Biochemist: A lone arginine stands out among the acidic residues of this site on a cupin type-2 domain-containing protein from Pseudomonas. The binder is a nanobody, and both chains are numbered sequentially.

The target is: MFPVVDLVTLARSLPADTDYSLGQLSSSSLVLLNLKPQPYPIELHSETERILVLHGEAGVEFDQGEVRLACGALLVLPPGQRHTFSADSDAVVLAIFGEPA

The starting binder is: QVQLVESGGGLVQPGGSLRLSCAASGIDIRYNIVGWYRQAPGKQRELVARSYTDGRTFYADSVKGRFTISRDNDKSTVYLQMNSLKPEDTAVYYCNILTRVGDTSYYPSSWGQGTQVTVSS

Predicted starting complex, target first:
């Protein structure tokens, strides 16, 4: 029998904004996040970040704008892109870090 | 082209009230997310209140119960009623409209010039 994990249920059981490692795929990292409404810090990463919303809705703010992501949305951020989750984000997110192909 | 003009700021004593307005031109705000942000000197701009297209609202914890966002879609105007003002509310207040890329992806948003709110005794 192959293990099946309900990522949405798992994420909602985790503390808010706490990285939960789902392991690695070659040099890429898979991180599960439970986003609840709260202030979020400005972030940037040296790797490409892919943000996939599995449930709910998240906002990703940039200097002059914001992208809203609903379930099934994928956002790709290049290395060095400053961004922050909007304080109204309430979502389960799978973040994937790694270099573009 | 979307233009946003904030007004209604000013100097007020603690416990006072102000009503901010944001006139939007070049856009039908009915189908867009609208919101208010503020930025105090030396701090990051923060989301204060938001009104969604489905009628839901969001308020930052620091303003819940004191601030009320509203809109008049026919006049393309967004409002922020601010009651029980505190010195910590001192900031430049900006309205923002998230323009659409789809129902669930709004991008890019526009900023207005802002209106100063100063709360001091």
């Amino acid at each position: 029998m192959f293990p099946v994990v309900d990522l949405v249920t798992l994420a909602r059981s985790l503390p808010a904004d706490t990285d939960y490692s789902l392991g690695q795929l070659s040099s890429s990292s898979l991180v599960l996040l439970n986003l609840k409404p709260q202030p979020y810090p400005i972030e940037l990463h040296s790797e490409t970040e892919r943000i996939l919303v599995l449930h709910g809705e998240a906002g990703v703010e940039f200097d002059q704008g914001e992208v809203r992501l609903a379930c099934g949305a994928l956002l790709v951020l290049p290395p060095g892109q400053r961004h922050t989750f909007s304080a109204d984000s309430d979502a389960v997110v799978l973040a994937i870090f790694g270099e573009p192909a | 082209q979307v233009q946003l003009v904030e007004s209604g700021g000013g100097l007020v004593q603690p416990g006072g009230s102000l009503r901010l307005s944001c006139a939007a031109s070049g856009i039908d705000i009915r189908y867009n997310i609208v919101g208010w942000y503020r930025q105090a000197p030396g701090k990051q701009r923060e989301l204060v209140a938001r009104s969604y297209t489905d009628g839901r609202t969001f308020y930052a914890d620091s303003v819940k119960g004191r601030f009320t966002i509203s809109r008049d879609n026919d006049k393309s105007t967004v409002y922020l009623q601010m009651n029980s003002l505190k010195p910590e509310d001192t900031a430049v207040y900006y309205c923002n409209i998230l323009t659409r890329v789809g129902d669930t992806s709004y991008y890019p948003s526009s900023w207005g010039q802002g209106t100063q709110v100063t709360v001091s005794s």

How do they meet?

Structural biologist: That arginine is the target's Arg68, on a strand with Glu66. The binder's CDR3 lies against this strand, while CDR2 meets the target loop carrying Ala87 and Asp88. Binder Arg50 forms salt bridges with Glu66 and Asp88. All structures and effects here come from predicting and scoring the interface, with no experimental confirmation.

Biochemist: Each step mutates the reference, the best binder so far. What does S105D do in CDR3, where the serine grazes target Arg68?

Structural biologist: It is inferior by the score, with no reliable binding arrangement. Aspartate could pair with arginine, but the acidic surroundings may repel it.

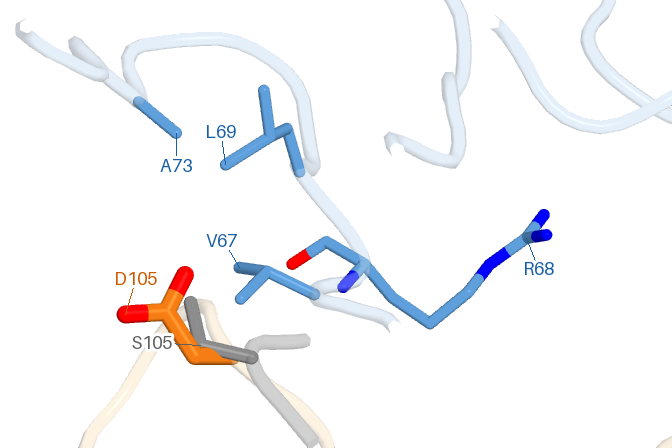
S105D near target Val67, Arg68, Leu69 and Ala73, with the old side chain gray, the new one orange and target residues blue. Only one of the repeated predictions is pictured each time, with dashes for its possible hydrogen bonds; the description keeps to bonds found in a majority of the models.

Biochemist: In CDR2, Tyr52 hydrogen-bonds to target Asp88. What about Y52K?

Structural biologist: A large predicted loss. The complex becomes uncertain, so a complementary charge apparently cannot replace the rigid ring and its hydroxyl.

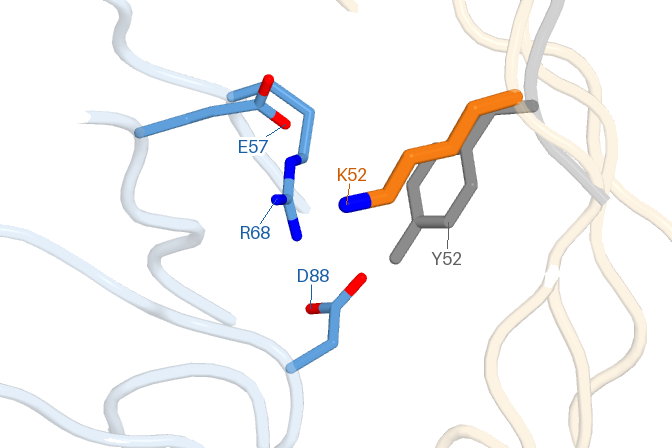
Y52K with target Glu57, Arg68 and Asp88.

Biochemist: Tyr107 in CDR3 has no consistent contact with the target. How does Y107R fare?

Structural biologist: The predicted effect is positive, and this becomes the reference. Arg107 finds no steady partner either, but binder Ile33 now meets target Arg68, and target Glu57 gains a salt bridge from Arg100 and a hydrogen bond from Tyr106. The benefit seems indirect, perhaps through repositioning of the loop.

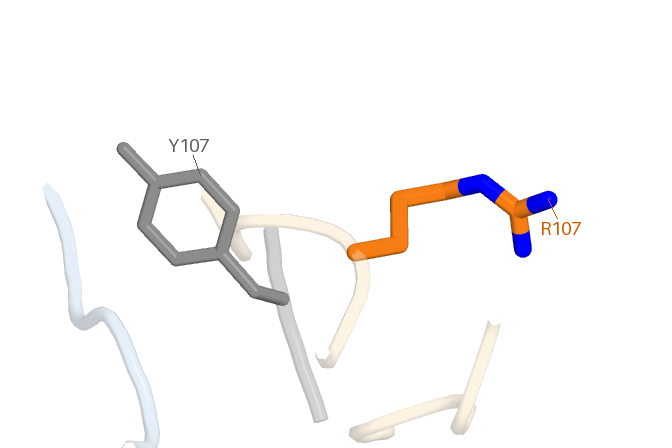
Y107R, with the old binder laid onto the new pose and no target residue close enough to draw.

Biochemist: So Tyr106 bonds to target Glu57, and it rests against that residue and Arg68. What happens with Y106M?

Structural biologist: It is predicted to be severely damaging, leaving the binder without a trustworthy placement. Methionine cannot supply the hydroxyl's bond, which this loop conformation may need.

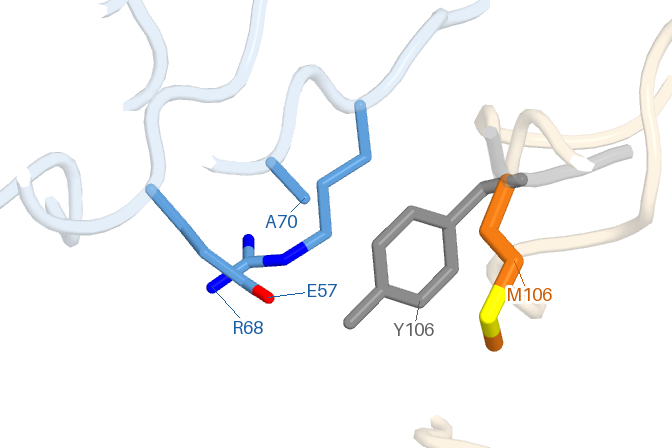
Y106M laid onto the earlier pose, with target Glu57, Arg68 and Ala70.

Biochemist: Ser109 in CDR3 makes a backbone-to-backbone hydrogen bond with target Glu66. And S109Y?

Structural biologist: It is predicted to be tolerated, with no real change, so the reference stays. The backbone bond survives, as it needs no particular side chain. Binder Tyr37 gains a bond to target Ser86 and Arg100 leans on Glu57 and Arg68, but Tyr106 loses its Glu57 bond and Thr104 leaves target Gly72 and Ala73. These changes may cancel.

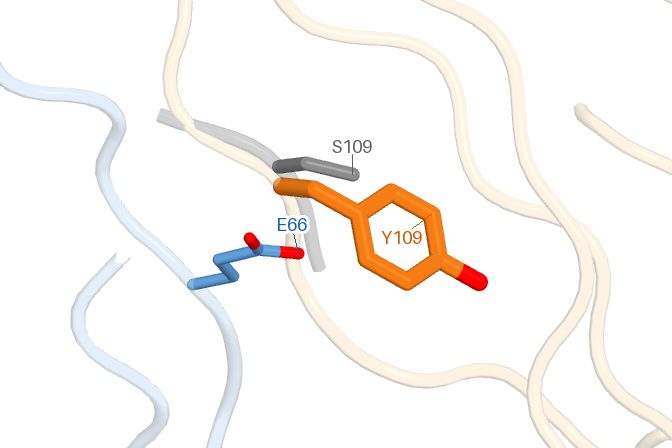
S109Y beside target Glu66.

Biochemist: Phe58 in CDR2 covers target Ala87 and Asp88, and Leu98 in CDR3 touches Arg68. What do F58W and L98S do together?

Structural biologist: The pair is computed to be highly unfavorable, and no dependable complex emerges. Tryptophan may crowd the target loop, or serine may give up useful nonpolar contact; the two cannot be separated here.

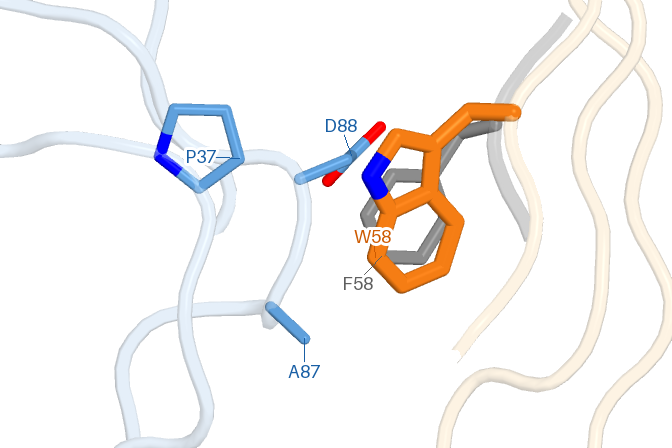
F58W laid onto the earlier pose, with target Pro37, Ala87 and Asp88.

Biochemist: What about L98H with S109T, changing the leucine against target Arg68 and the serine bonded to Glu66's backbone?

Structural biologist: The predicted effect is strongly negative, and the binder's position is unresolved. Histidine is more polar than leucine and threonine adds a branch beside the backbone, so either could disturb the fit.

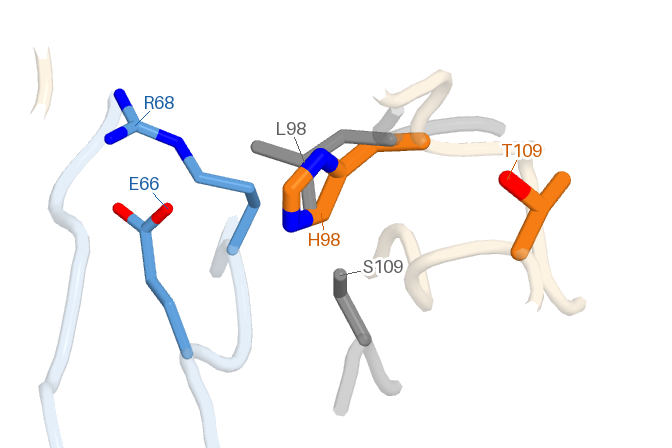
L98H and S109T with target Glu66 and Arg68.

Biochemist: Back to Tyr52 and its hydrogen bond to target Asp88. How does Y52L compare?

Structural biologist: It is far inferior by the score, with no convincing docking. Leucine offers nonpolar bulk but no hydrogen bond. Taken with lysine, this suggests the position needs a donor held where tyrosine holds it.

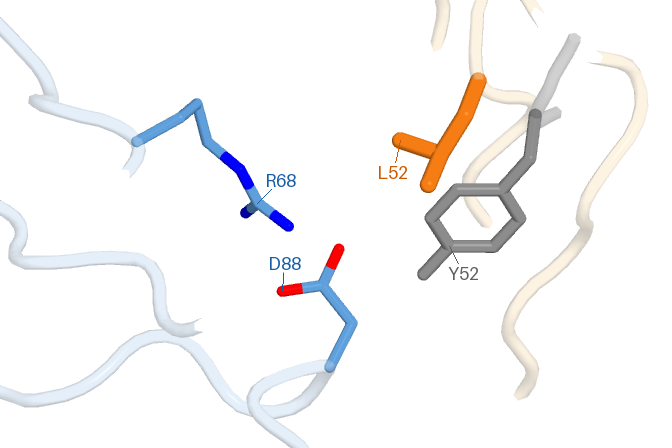
Y52L with target Arg68 and Asp88.

Biochemist: And F58H alone, changing the ring over target Ala87 and Asp88?

Structural biologist: A steep predicted loss, with no well-defined interface. Histidine is also flat, but smaller and more polar, and probably covers the alanine's nonpolar surface less well.

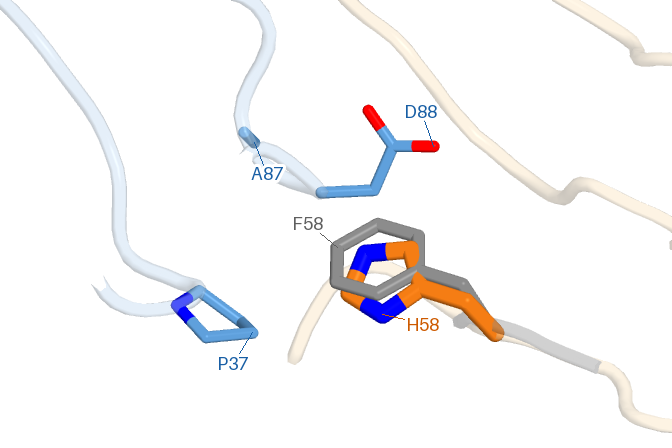
F58H laid onto the earlier pose, with target Pro37, Ala87 and Asp88.

Biochemist: Now Y106M comes with P108V. The tyrosine contacts target Glu57 and Arg68, and the proline rests on Val67. What results?

Structural biologist: The pair is predicted to be advantageous and becomes the reference. The binder shifts: Met106 lies against target Gly65 and Val67, while Val108 only brushes Gln64 and Gly65. Binder Leu47 reaches Ala87, Arg50 bonds to Ser86 and Arg56 forms a salt bridge with Glu57. Binder Tyr37 and Asn96 lose their bonds to Glu66, and Arg50 lies less closely against Asp88.

Y106M alone was damaging, so P108V changes its effect. Removing the rigid proline may let CDR3 slide along the target strand, giving methionine a nonpolar partner.

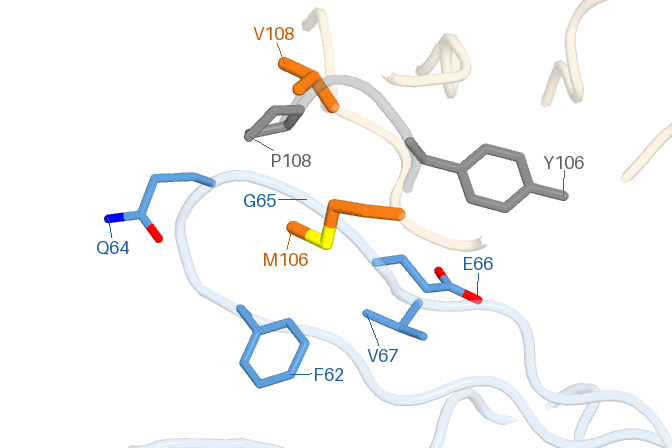
Y106M and P108V, with the old binder laid onto the new pose beside target Phe62, Gln64, Gly65, Glu66 and Val67.

Biochemist: Ser109 now bonds to the backbone of target Gln64, and Val34 in CDR1 has no lasting target contact. What about V34P with S109K?

Structural biologist: They are computed to be very unfavorable. Pro34 stays clear of the target, and Lys109 only skims Gln64 and Gly65, without the backbone bond. Hydrogen bonds from binder Tyr37 to Glu61 and from Ser105's backbone to Arg68 also disappear. Proline may distort the nanobody, or lysine may unsettle the strand pairing.

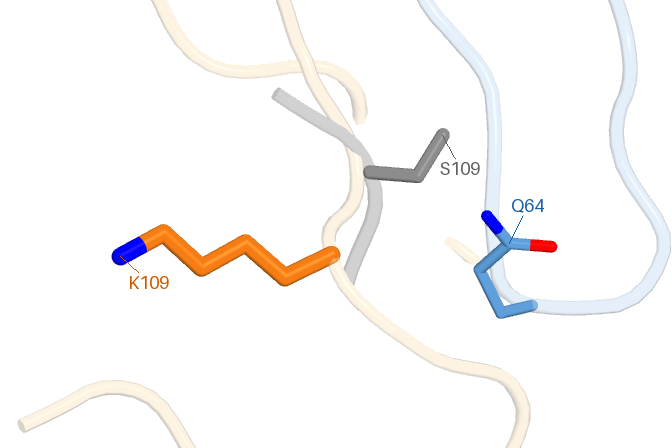
S109K near target Gln64, with the old binder laid onto the new pose.

Biochemist: Ile33 in CDR1 touches target Arg68, and Phe58 still covers Ala87 and Asp88. How do I33A and F58H fare?

Structural biologist: They are predicted to be badly damaging, and the model cannot place the binder with confidence. F58H alone did this to an earlier reference, so it may suffice, leaving alanine's effect unknown.

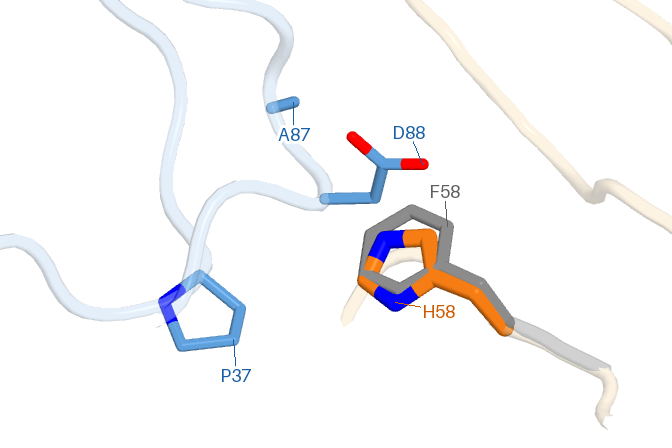
F58H on this reference, laid onto the earlier pose with target Pro37, Ala87 and Asp88.

Biochemist: Arg107 and Ser109 make backbone bonds with target Glu66 and Gln64, respectively. What do R107Y and S109Y do?

Structural biologist: They bring a predicted gain, and both enter the reference. The backbone bonds remain. The restored Tyr107 lies against target Arg68, which binder Ile33 leaves. Tyr109 stretches over Gln64, Gly65 and Glu66, adding a hydrogen bond to Glu66. Neither mutation is isolated here, but the shifted loop seems to give both rings a surface to cover, which S109Y lacked earlier.

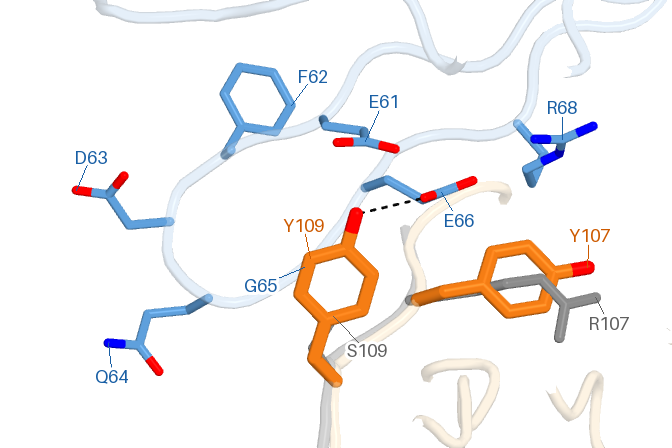
R107Y and S109Y along target Glu61 through Glu66, and Arg68.

Biochemist: In CDR3, Thr104 has no regular partner and Ser105 pairs with target Arg68 through the backbone. What about T104S with S105Y?

Structural biologist: The predicted effect is neutral, and neither is kept. Ser104 remains free. Tyr105 keeps the backbone bond, touches target Val4 and Asp6, and hydrogen-bonds to Asp6, while binder Met106 reaches target Met1. The contacts do not explain why these additions bring no gain.

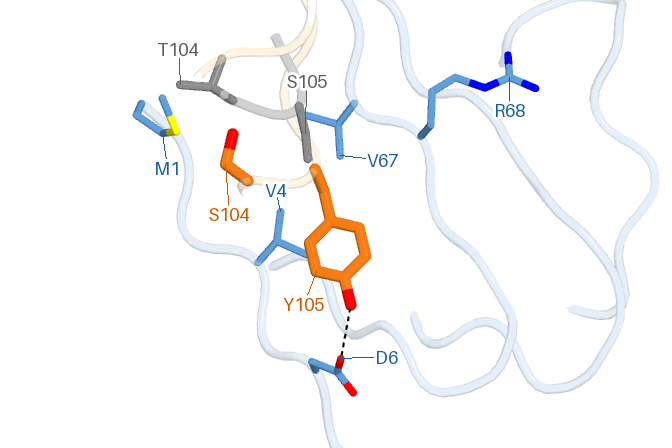
T104S and S105Y with target Met1, Val4, Asp6, Val67 and Arg68.

Biochemist: Take F58S with Y107R. Phe58 sits over target Ala87 and Asp88, while Tyr107 bonds to Glu66's backbone and meets Arg68. What follows?

Structural biologist: The variant is greatly inferior by the score and has no credible bound arrangement. Earlier references accommodated Arg107, so suspicion falls more on losing the phenylalanine ring, though arginine beside target Arg68 could contribute.

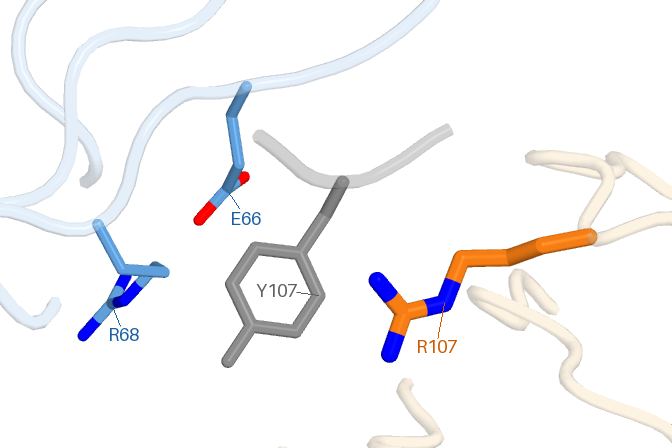
Y107R laid onto the earlier pose, with target Glu66 and Arg68.

Biochemist: Y52N and F58W change both CDR2 rings, one bonded to target Asp88, the other against Ala87 and Asp88. What is predicted?

Structural biologist: A large loss, with the docking left in doubt. Asparagine can donate a hydrogen bond but may be too short, and tryptophan may be too broad. Either could be responsible.

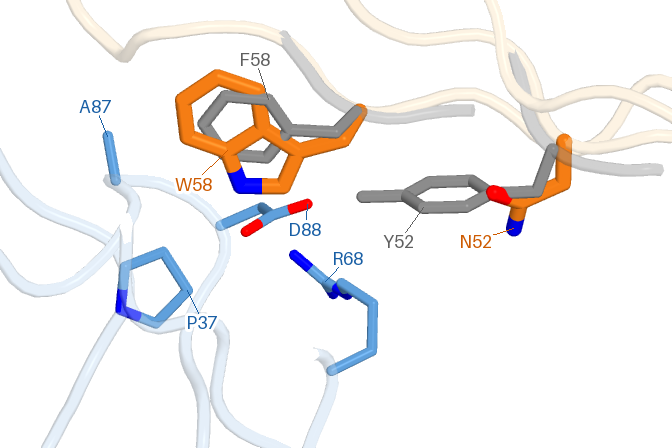
Y52N and F58W laid onto the earlier pose, with target Pro37, Arg68, Ala87 and Asp88.

Biochemist: What about S105Y with Y109N? Ser105 bonds to target Arg68's backbone, and Tyr109 spans Gln64 to Glu66, bonding to both.

Structural biologist: The predicted effect is negative. Both backbone bonds persist, Tyr105 touches target Ala73, and binder Tyr37 settles against Glu61. Asn109 still meets Gln64 and Gly65 but loses Glu66 entirely. Since S105Y was tolerated alongside T104S, the shorter side chain at 109 is the likelier cause.

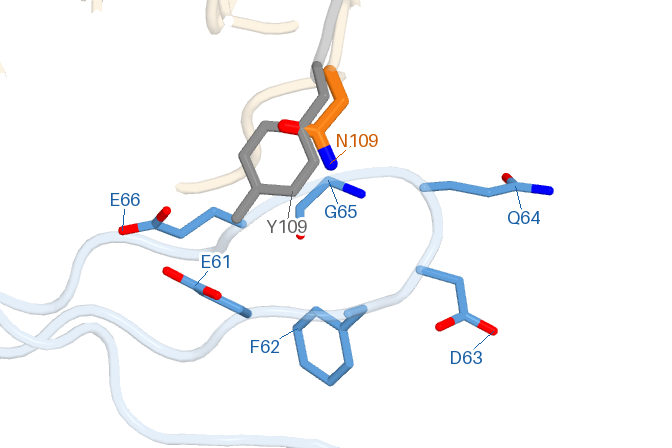
Y109N beside target Glu61 through Glu66.

Biochemist: And F58R with Y107H, replacing the ring on target Ala87 and Asp88 and the tyrosine that contacts Glu66 and Arg68?

Structural biologist: This is computed to be strongly unfavorable, with no reliable model of the complex. Arginine might pair with Asp88, yet probably covers Ala87 poorly. Histidine's smaller ring against Arg68 may share the blame.

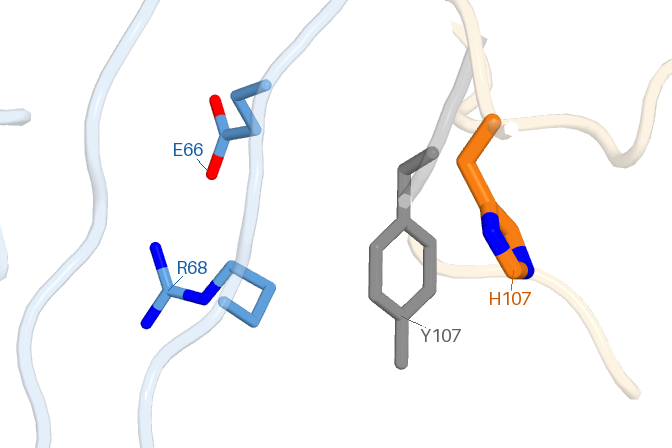
Y107H laid onto the earlier pose, with target Glu66 and Arg68.

Biochemist: Which design ranks best overall?

Structural biologist: The reference from step 13, which differs from the start by Y106M, P108V and S109Y, with position 107 back to tyrosine. It is far superior to the start by the score, although its predicted interface is only moderately confident.

Its sequence is: QVQLVESGGGLVQPGGSLRLSCAASGIDIRYNIVGWYRQAPGKQRELVARSYTDGRTFYADSVKGRFTISRDNDKSTVYLQMNSLKPEDTAVYYCNILTRVGDTSMYVYSWGQGTQVTVSS

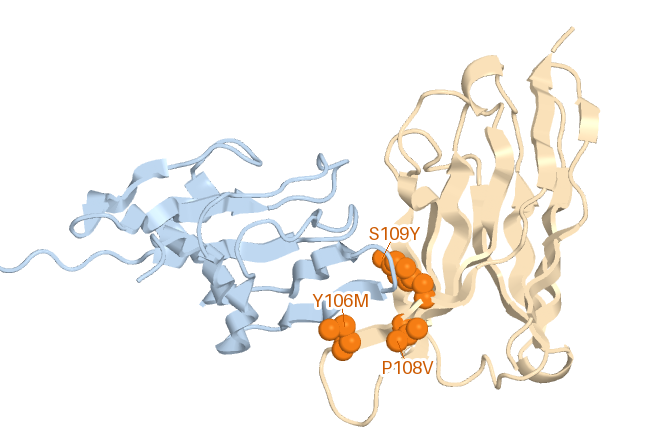
The whole final complex, with the target pale blue, the binder pale orange and side chains that differ from the start as orange spheres.

Biochemist: What does this target want from a binder?

Structural biologist: At the target's Ala87 and Asp88 loop, the predictions favor Tyr52 as a hydrogen-bond donor and Phe58 as a nonpolar cover, supported by Leu47. Arg50 bridges the target's Glu66 and Asp88. Every variant changing 52 or 58 is a large predicted loss, although several carry a second mutation.

Along the target strand, they favor CDR3 backbone bonds from 105, 107 and 109 to Arg68, Glu66 and Gln64. The preferred side chains are methionine at 106 against Val67, together with valine at 108, and tyrosines at 107 and 109 against Arg68 and Glu66. Leu98 is best left nonpolar, though the evidence comes only from paired mutations.

The predictions argue against aspartate at 105, methionine at 106 while Pro108 remains, and a short polar side chain at 109 in the final pose. They also discourage trading either CDR2 ring for a positive charge merely because Asp88 is near.